The target is a sugar ABC transporter substrate-binding protein from Actinomycetes: MMRDAVFLPLTMEAAGNCTSGLRHKAEAANRAAADCWTALVGDCDTTSRRTLILTLHDLSEATAGTVQYRRVAEAEALIDEAVREGDGEEFAEALVGYDLAVATVLSRLRSQSA

The starting binder is a nanobody: QWQLVESGGGLVQAGGSLRLSCTASGFTLSNYLVGWYRQTAGNEREWVAFILRSGLTIYADSVEGRFTISRDNAKNTVYLQMNSLKPEDTAVYYCAARRTINGFKIFETYWGQGTPVTVSS

The two are predicted to dock like this:
Amino acid sequence: MMRDAVFLPLTMEAAGNCTSGLRHKAEAANRAAADCWTALVGDCDTTSRRTLILTLHDLSEATAGTVQYRRVAEAEALIDEAVREGDGEEFAEALVGYDLAVATVLSRLRSQSA
Amino acid sequence: QWQLVESGGGLVQAGGSLRLSCTASGFTLSNYLVGWYRQTAGNEREWVAFILRSGLTIYADSVEGRFTISRDNAKNTVYLQMNSLKPEDTAVYYCAARRTINGFKIFETYWGQGTPVTVSS
Repeated sequence: MMRDAVFLPLTMEAAGNCTSGLRHKAEAANRAAADCWTALVGDCDTTSRRTLILTLHDLSEATAGTVQYRRVAEAEALIDEAVREGDGEEFAEALVGYDLAVATVLSRLRSQSA
Repeated sequence: QWQLVESGGGLVQAGGSLRLSCTASGFTLSNYLVGWYRQTAGNEREWVAFILRSGLTIYADSVEGRFTISRDNAKNTVYLQMNSLKPEDTAVYYCAARRTINGFKIFETYWGQGTPVTVSS
């Protein structure tokens, strides 16, 4: 049974008004984050770390060429470090920062395409 | 002496509500990541809801929109408000307080004894 806690609420909302490819990337990253959280707060190893890293990077590349890209990349690195250290609280807080940075970019893309 | 005590469980009809309480003594609960877990007989405990030291809340998909976790620091207590209860919510509910010791992959975790919840159809 899969548990889909919401870690990227702003990004998923913003991506919903973008291409289906961006929506899929945001949903995949959110699902991977939920799986990783379950491992961090349970008694299981963090076997979902690789999927999370790949899905976050794929989503982050949608922000390439923007002023936010440096912030997005820094947040991505913080998430990875929190997972390596097994720190669920830092994991969740780093995802808040990532979500805001990515959603900021996606909201501007939506405005420009309108 | 460090203690974490759940209360508020019981029998309720489907669609009803319960409020669980988790009160700490001997330590300050607001310094911890606090969560609720539940367990049915013969199964692993599953996490239900967490509240971070910052106040950020995280819910399992199965309870999102129905359960609310909150904290009252003056009472050193965390609550789980459970609305629109379903028979599938029947379990023993456990409160846990966790923190990562700086620079180590070691969790300091305190568990309560559990409070049973039964939701009848």

The site has a hydrophobic patch, formed by target residues Phe7, Trp37, Val41, Ala92 and Val96, and an acidic stretch that includes Glu85, Asp87, Glu89 and Glu93. Numbering runs sequentially along each chain and follows no antibody scheme.

All structures and outcomes here are computed predictions, so real binding may differ. Each variant is made from, and compared with, the best design so far, called the reference.

Problem: Binder Arg53, in CDR2, forms a salt bridge and a backbone hydrogen bond with target Glu89, while binder Leu56 rests on target Ala92 and Val96. Does changing Arg53 to Tyr and Leu56 to Val weaken the interaction?

Solution: Yes, the predicted interaction weakens, and the starting design remains the reference. The variant has no reliable bound structure. Losing the charge or shortening the hydrophobic side chain could each be responsible.

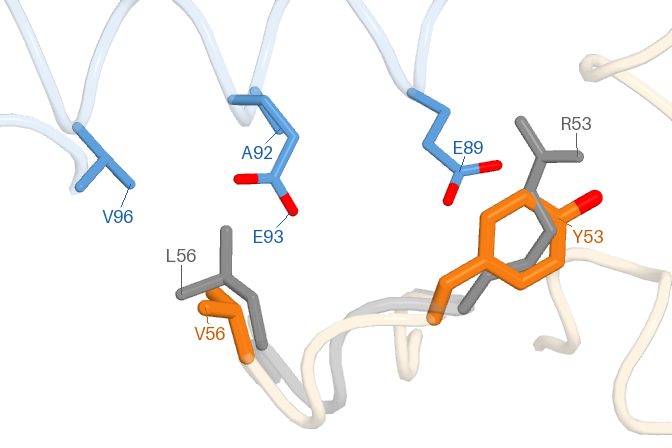
Arg53 to Tyr and Leu56 to Val overlaid on the reference pose, with old side chains gray, new ones orange, and target Glu89, Ala92, Glu93 and Val96 blue. These views use one predicted model apiece and draw its polar contacts as dashes; only those that persist from model to model count as bonds in the text.

Problem: Binder Leu33, in CDR1, lies against target Trp37. Up, down, or flat: binding after Leu33 to Tyr?

Solution: Up, by prediction, and this variant becomes the reference. Tyr33 lies against target Glu89 instead. A ring with a polar tip may suit this border between hydrophobic and acidic surfaces.

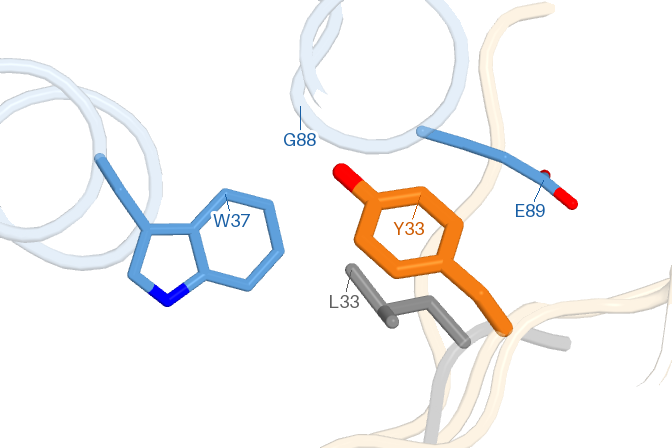
Leu33 to Tyr, with target Trp37, Gly88 and Glu89.

Problem: In the binder's CDR2, Phe50 contacts target Trp37 and Val41, and Leu52 contacts target Glu89 and Glu93. How would Phe50 to Met with Leu52 to Ile change the interaction?

Solution: It is predicted to weaken greatly, and the binder can no longer be placed with confidence. Both new residues are hydrophobic, so shape probably matters at one or both positions.

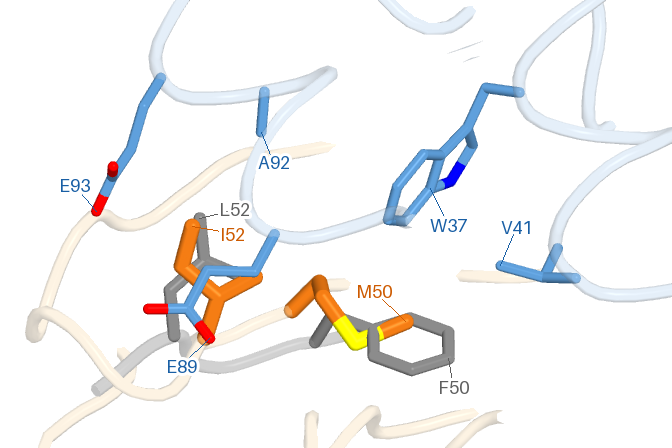
Phe50 to Met and Leu52 to Ile, with target Trp37, Val41, Glu89 and Glu93.

Problem: Binder Tyr33 touches target Glu89, and binder Ile58, in CDR2, sits against target Phe7 and Trp37. Is Tyr33 to Glu with Ile58 to Leu a neutral change for binding?

Solution: No, it is predicted to be highly detrimental, leaving the binding geometry uncertain. Repulsion between the new glutamate and target Glu89 is plausible, though this variant cannot separate the two substitutions.

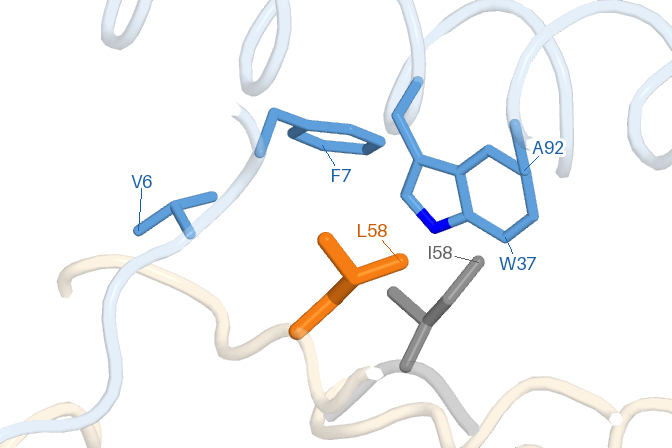
Ile58 to Leu, with target Val6, Phe7, Trp37 and Ala92.

Problem: Binder Tyr33 presents an uncharged ring to target Glu89. How would binding shift if the binder took on Tyr33 to Arg?

Solution: Predicted binding weakens sharply, and no dependable complex emerges. A positive charge looks attractive beside a glutamate, but flexible arginine probably cannot replace the ring's packing so near the hydrophobic patch.

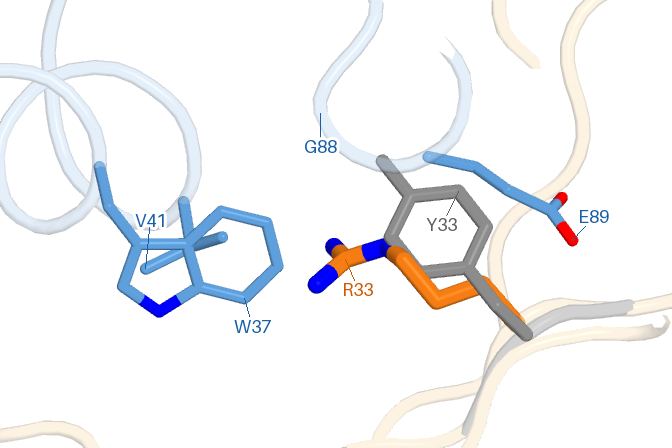
Tyr33 to Arg overlaid on the reference pose, with target Trp37, Val41, Gly88 and Glu89.

Problem: Binder Lys105, in CDR3, lies along target Glu85 and forms a salt bridge with it. Can Lys105 to Tyr be regarded as beneficial for engaging the target?

Solution: No, the computed effect is strongly detrimental. The new contacts are uncertain, but tyrosine cannot make the salt bridge, which suggests that positive charge is valuable here.

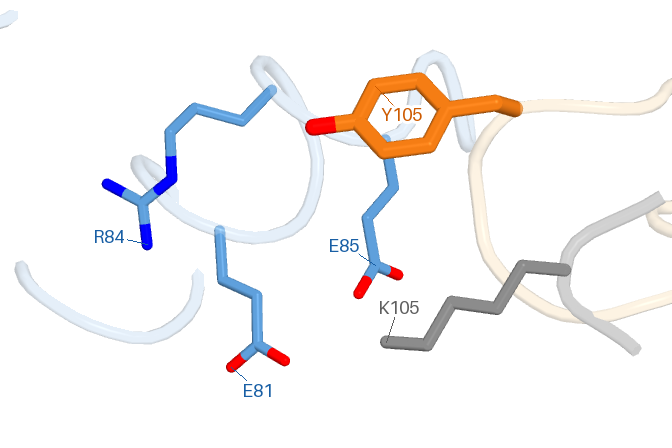
Lys105 to Tyr overlaid on the reference pose, with target Glu81, Arg84 and Glu85.

Problem: Binder Ser54, in CDR2, hydrogen bonds to target Glu93. Binder Arg98, in CDR3, touches target Val41 and hydrogen bonds to the target backbone at Leu40 and Val41. Does changing Ser54 to Arg and Arg98 to Leu weaken the interaction?

Solution: Yes, the modelled interaction is far weaker, with no trustworthy placement of the binder. Arginine may be too bulky at position 54, and a leucine side chain at 98 cannot donate hydrogen bonds. Either could account for the loss.

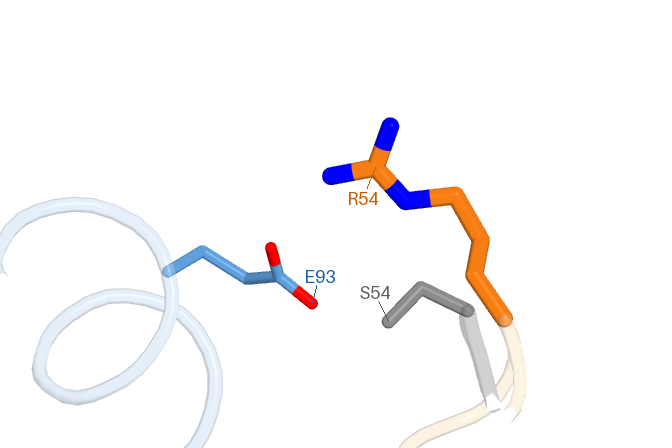
Ser54 to Arg overlaid on the reference pose, with target Glu93.

Problem: Binder Phe104, in CDR3, has no consistent contact with the target. Up, down, or flat: binding after Phe104 to Thr?

Solution: Up, by a large predicted margin, so Thr104 joins Tyr33 in the reference. Threonine makes no lasting contact either, although binder Phe107 now reaches target Asp87. The contacts alone do not explain so large a gain, which may come from how the loop settles.

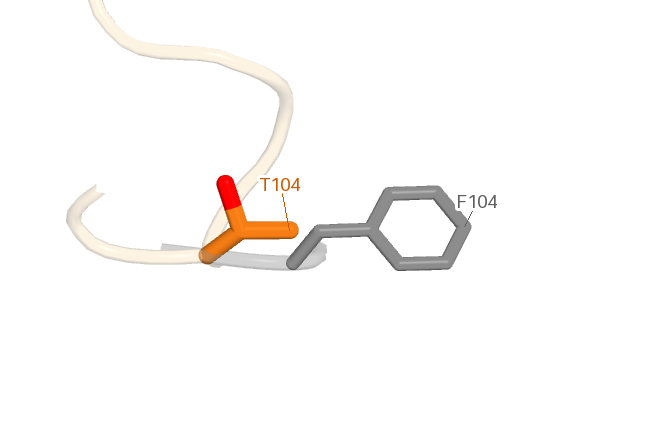
Phe104 to Thr, with no target residue near enough to draw.

Problem: Binder Ile58 fits against target Phe7 and Trp37. How would Ile58 to Leu alone change the interaction?

Solution: It is expected to weaken it. Leucine touches the same two rings, so the contacts offer no clear explanation. Isoleucine branches closer to the backbone, which may give a snugger fit.

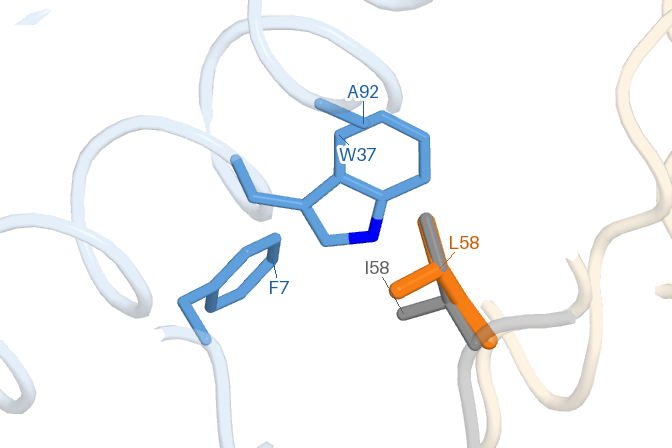
Ile58 to Leu, with target Phe7, Trp37 and Ala92.

Problem: Binder Ser54 offers a hydrogen bond to target Glu93. Is Ser54 to Ala neutral as far as binding goes?

Solution: No, it is predicted to be detrimental. Alanine only grazes target Glu89 and Glu93, and binder Phe107 loses its contact with target Asp87. Removing the hydroxyl, and with it the hydrogen bond, is the likeliest cause.

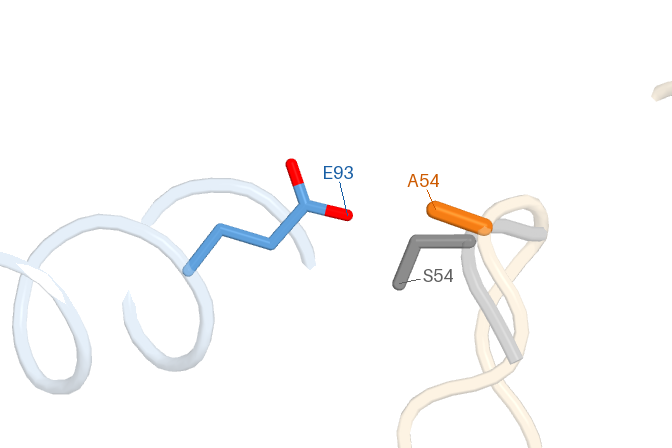
Ser54 to Ala, with target Glu93.

Problem: The ring of binder Phe50 presses against target Trp37 and Val41. How would binding shift with Phe50 to Val?

Solution: Computed binding falls steeply, and the complex has no well-defined arrangement. Valine is probably too short to fill the ring's space. Because this substitution comes alone, it points directly to position 50.

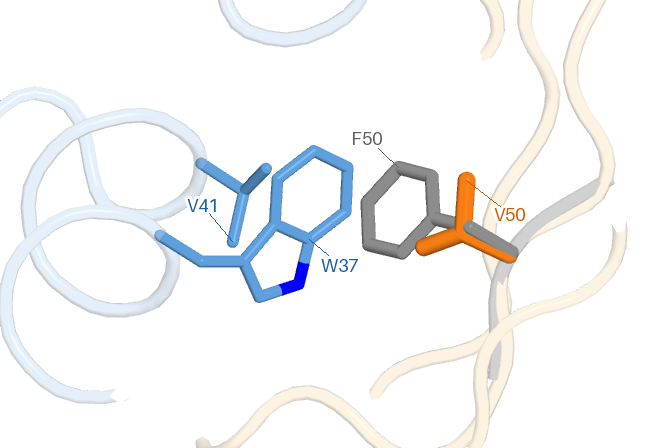
Phe50 to Val overlaid on the reference pose, with target Trp37 and Val41.

Problem: In the binder's CDR3, Thr100 hydrogen bonds to target Asp87, and Phe107 lies over target Gly86 and Asp87. Can Thr100 to Lys with Phe107 to Gln be regarded as beneficial?

Solution: Yes, predicted binding improves, and both substitutions enter the reference. Lys100 lies against target Glu85 and Asp87, while Gln107 hydrogen bonds to the backbone of target Gly86. A positive charge and a polar amide plausibly suit this acidic stretch, though neither can take the credit alone.

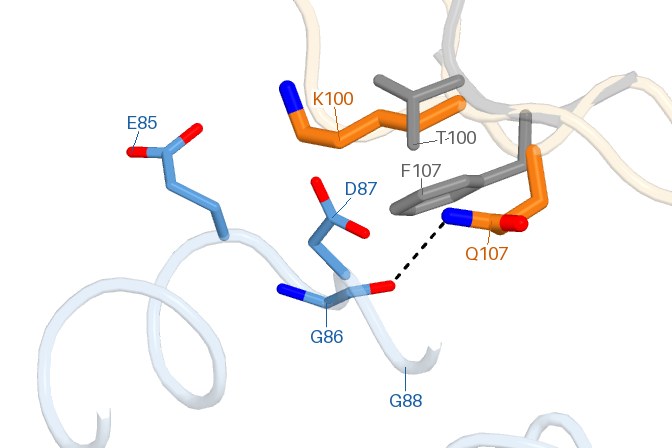
Thr100 to Lys and Phe107 to Gln, with target Glu85, Gly86, Asp87 and Gly88.

Problem: Binder Phe50 meets target Trp37 and Val41, and binder Leu52 meets target Glu89 and Glu93. Does changing Phe50 to Leu and Leu52 to His weaken the interaction?

Solution: Yes, the prediction is much weaker, and the binder's position is uncertain. Methionine, valine and leucine at position 50 all accompany large losses, consistent with a need for the aromatic ring. Histidine at 52 may add a cost of its own.

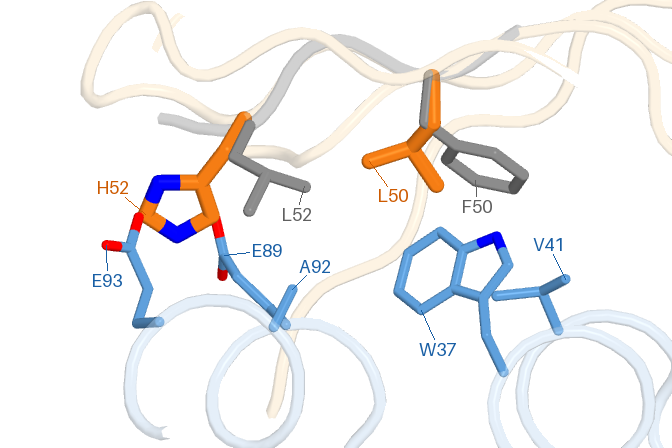
Phe50 to Leu and Leu52 to His overlaid on the reference pose, with target Trp37, Val41, Glu89 and Glu93.

Problem: Binder Arg53 engages target Glu89 through packing, a backbone hydrogen bond and a salt bridge. Up, down, or flat: binding after Arg53 to Tyr alone?

Solution: Down, and the predicted drop is large. Tyr53 keeps the packing and the backbone bond but loses the salt bridge, and binder Leu52 loses touch with target Glu93. Binder Tyr33 gains contact with target Gly88, including a hydrogen bond to its backbone, which apparently cannot make up for the missing charge pair.

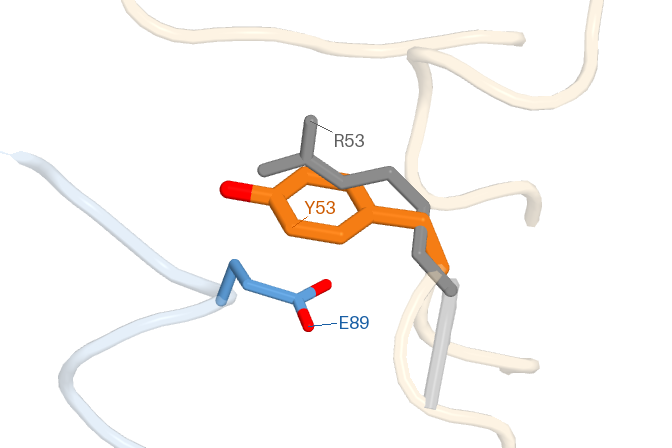
Arg53 to Tyr, with target Glu89.

Problem: In the reference, binder Tyr33 still rests on target Glu89. How would Tyr33 to Lys change the interaction?

Solution: It is expected to weaken it severely, with no convincing bound arrangement. Lysine fares like arginine, reinforcing the idea that this position favors uncharged packing despite its acidic neighbor.

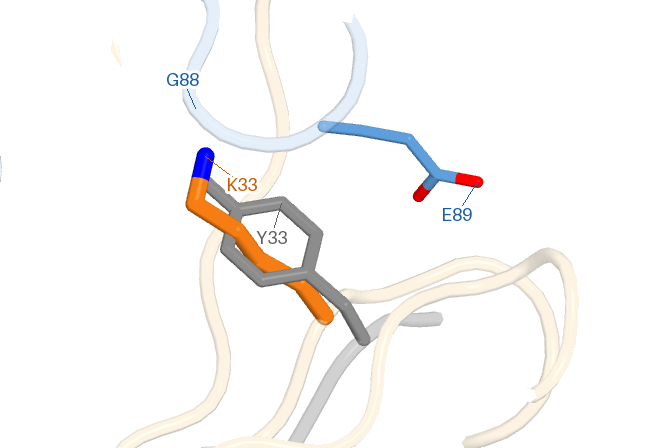
Tyr33 to Lys, with target Gly88 and Glu89.

Problem: Binder Lys100 lies against target Glu85 and Asp87. Is Lys100 to Arg a neutral change for binding?

Solution: Yes, predicted binding is about the same, and the reference keeps lysine. Arg100 forms salt bridges with both acidic residues and still lies against target Asp87. Lysine may already supply most of the available electrostatic benefit.

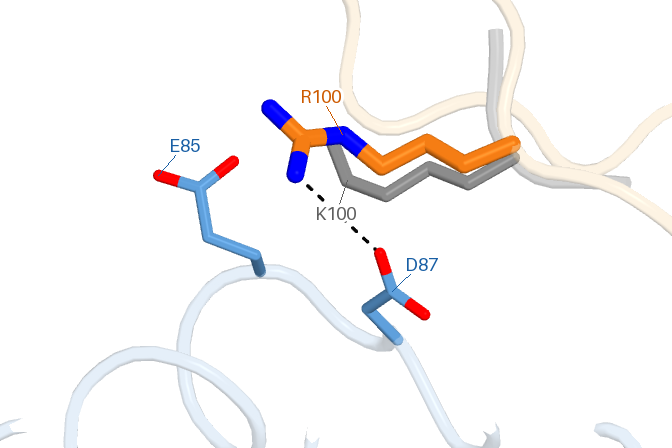
Lys100 to Arg, with target Glu85 and Asp87.

The best design overall carries Leu33 to Tyr, Thr100 to Lys, Phe104 to Thr and Phe107 to Gln. Its interface is modelled with confidence, and it is predicted to bind far better than the starting nanobody.

Its sequence is: QWQLVESGGGLVQAGGSLRLSCTASGFTLSNYYVGWYRQTAGNEREWVAFILRSGLTIYADSVEGRFTISRDNAKNTVYLQMNSLKPEDTAVYYCAARRKINGTKIQETYWGQGTPVTVSS

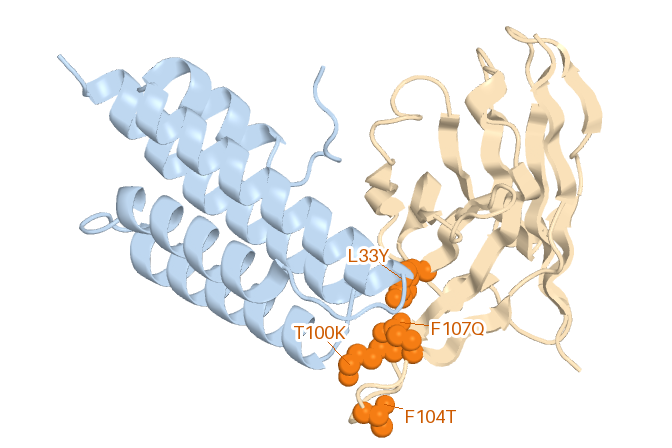
The whole final complex, with the target pale blue, the binder pale orange, and side chains that differ from the start as orange spheres.

On the target's hydrophobic patch, the predictions favor specific shapes: an aromatic ring at binder position 50 against target Trp37 and Val41, and isoleucine over leucine at 58. Binder Tyr37, Trp47 and Leu56 also contact this patch, though no variant tests them individually. At the border with the acidic surface, tyrosine is the best residue tried at binder position 33.

Along the acidic stretch, the predictions favor well-placed positive charges and hydrogen bond donors: binder Arg53 at target Glu89, binder Ser54 at target Glu93, and binder Lys105 at target Glu85. In CDR3 they also favor lysine or arginine at 100 paired with glutamine at 107, and threonine over phenylalanine at 104, even without a direct contact.

The changes to avoid in the binder, by these predictions, are removing the ring at 50, placing a charge at 33, dropping the hydroxyl at 54, and trading the positive charge at 53 or 105 for tyrosine.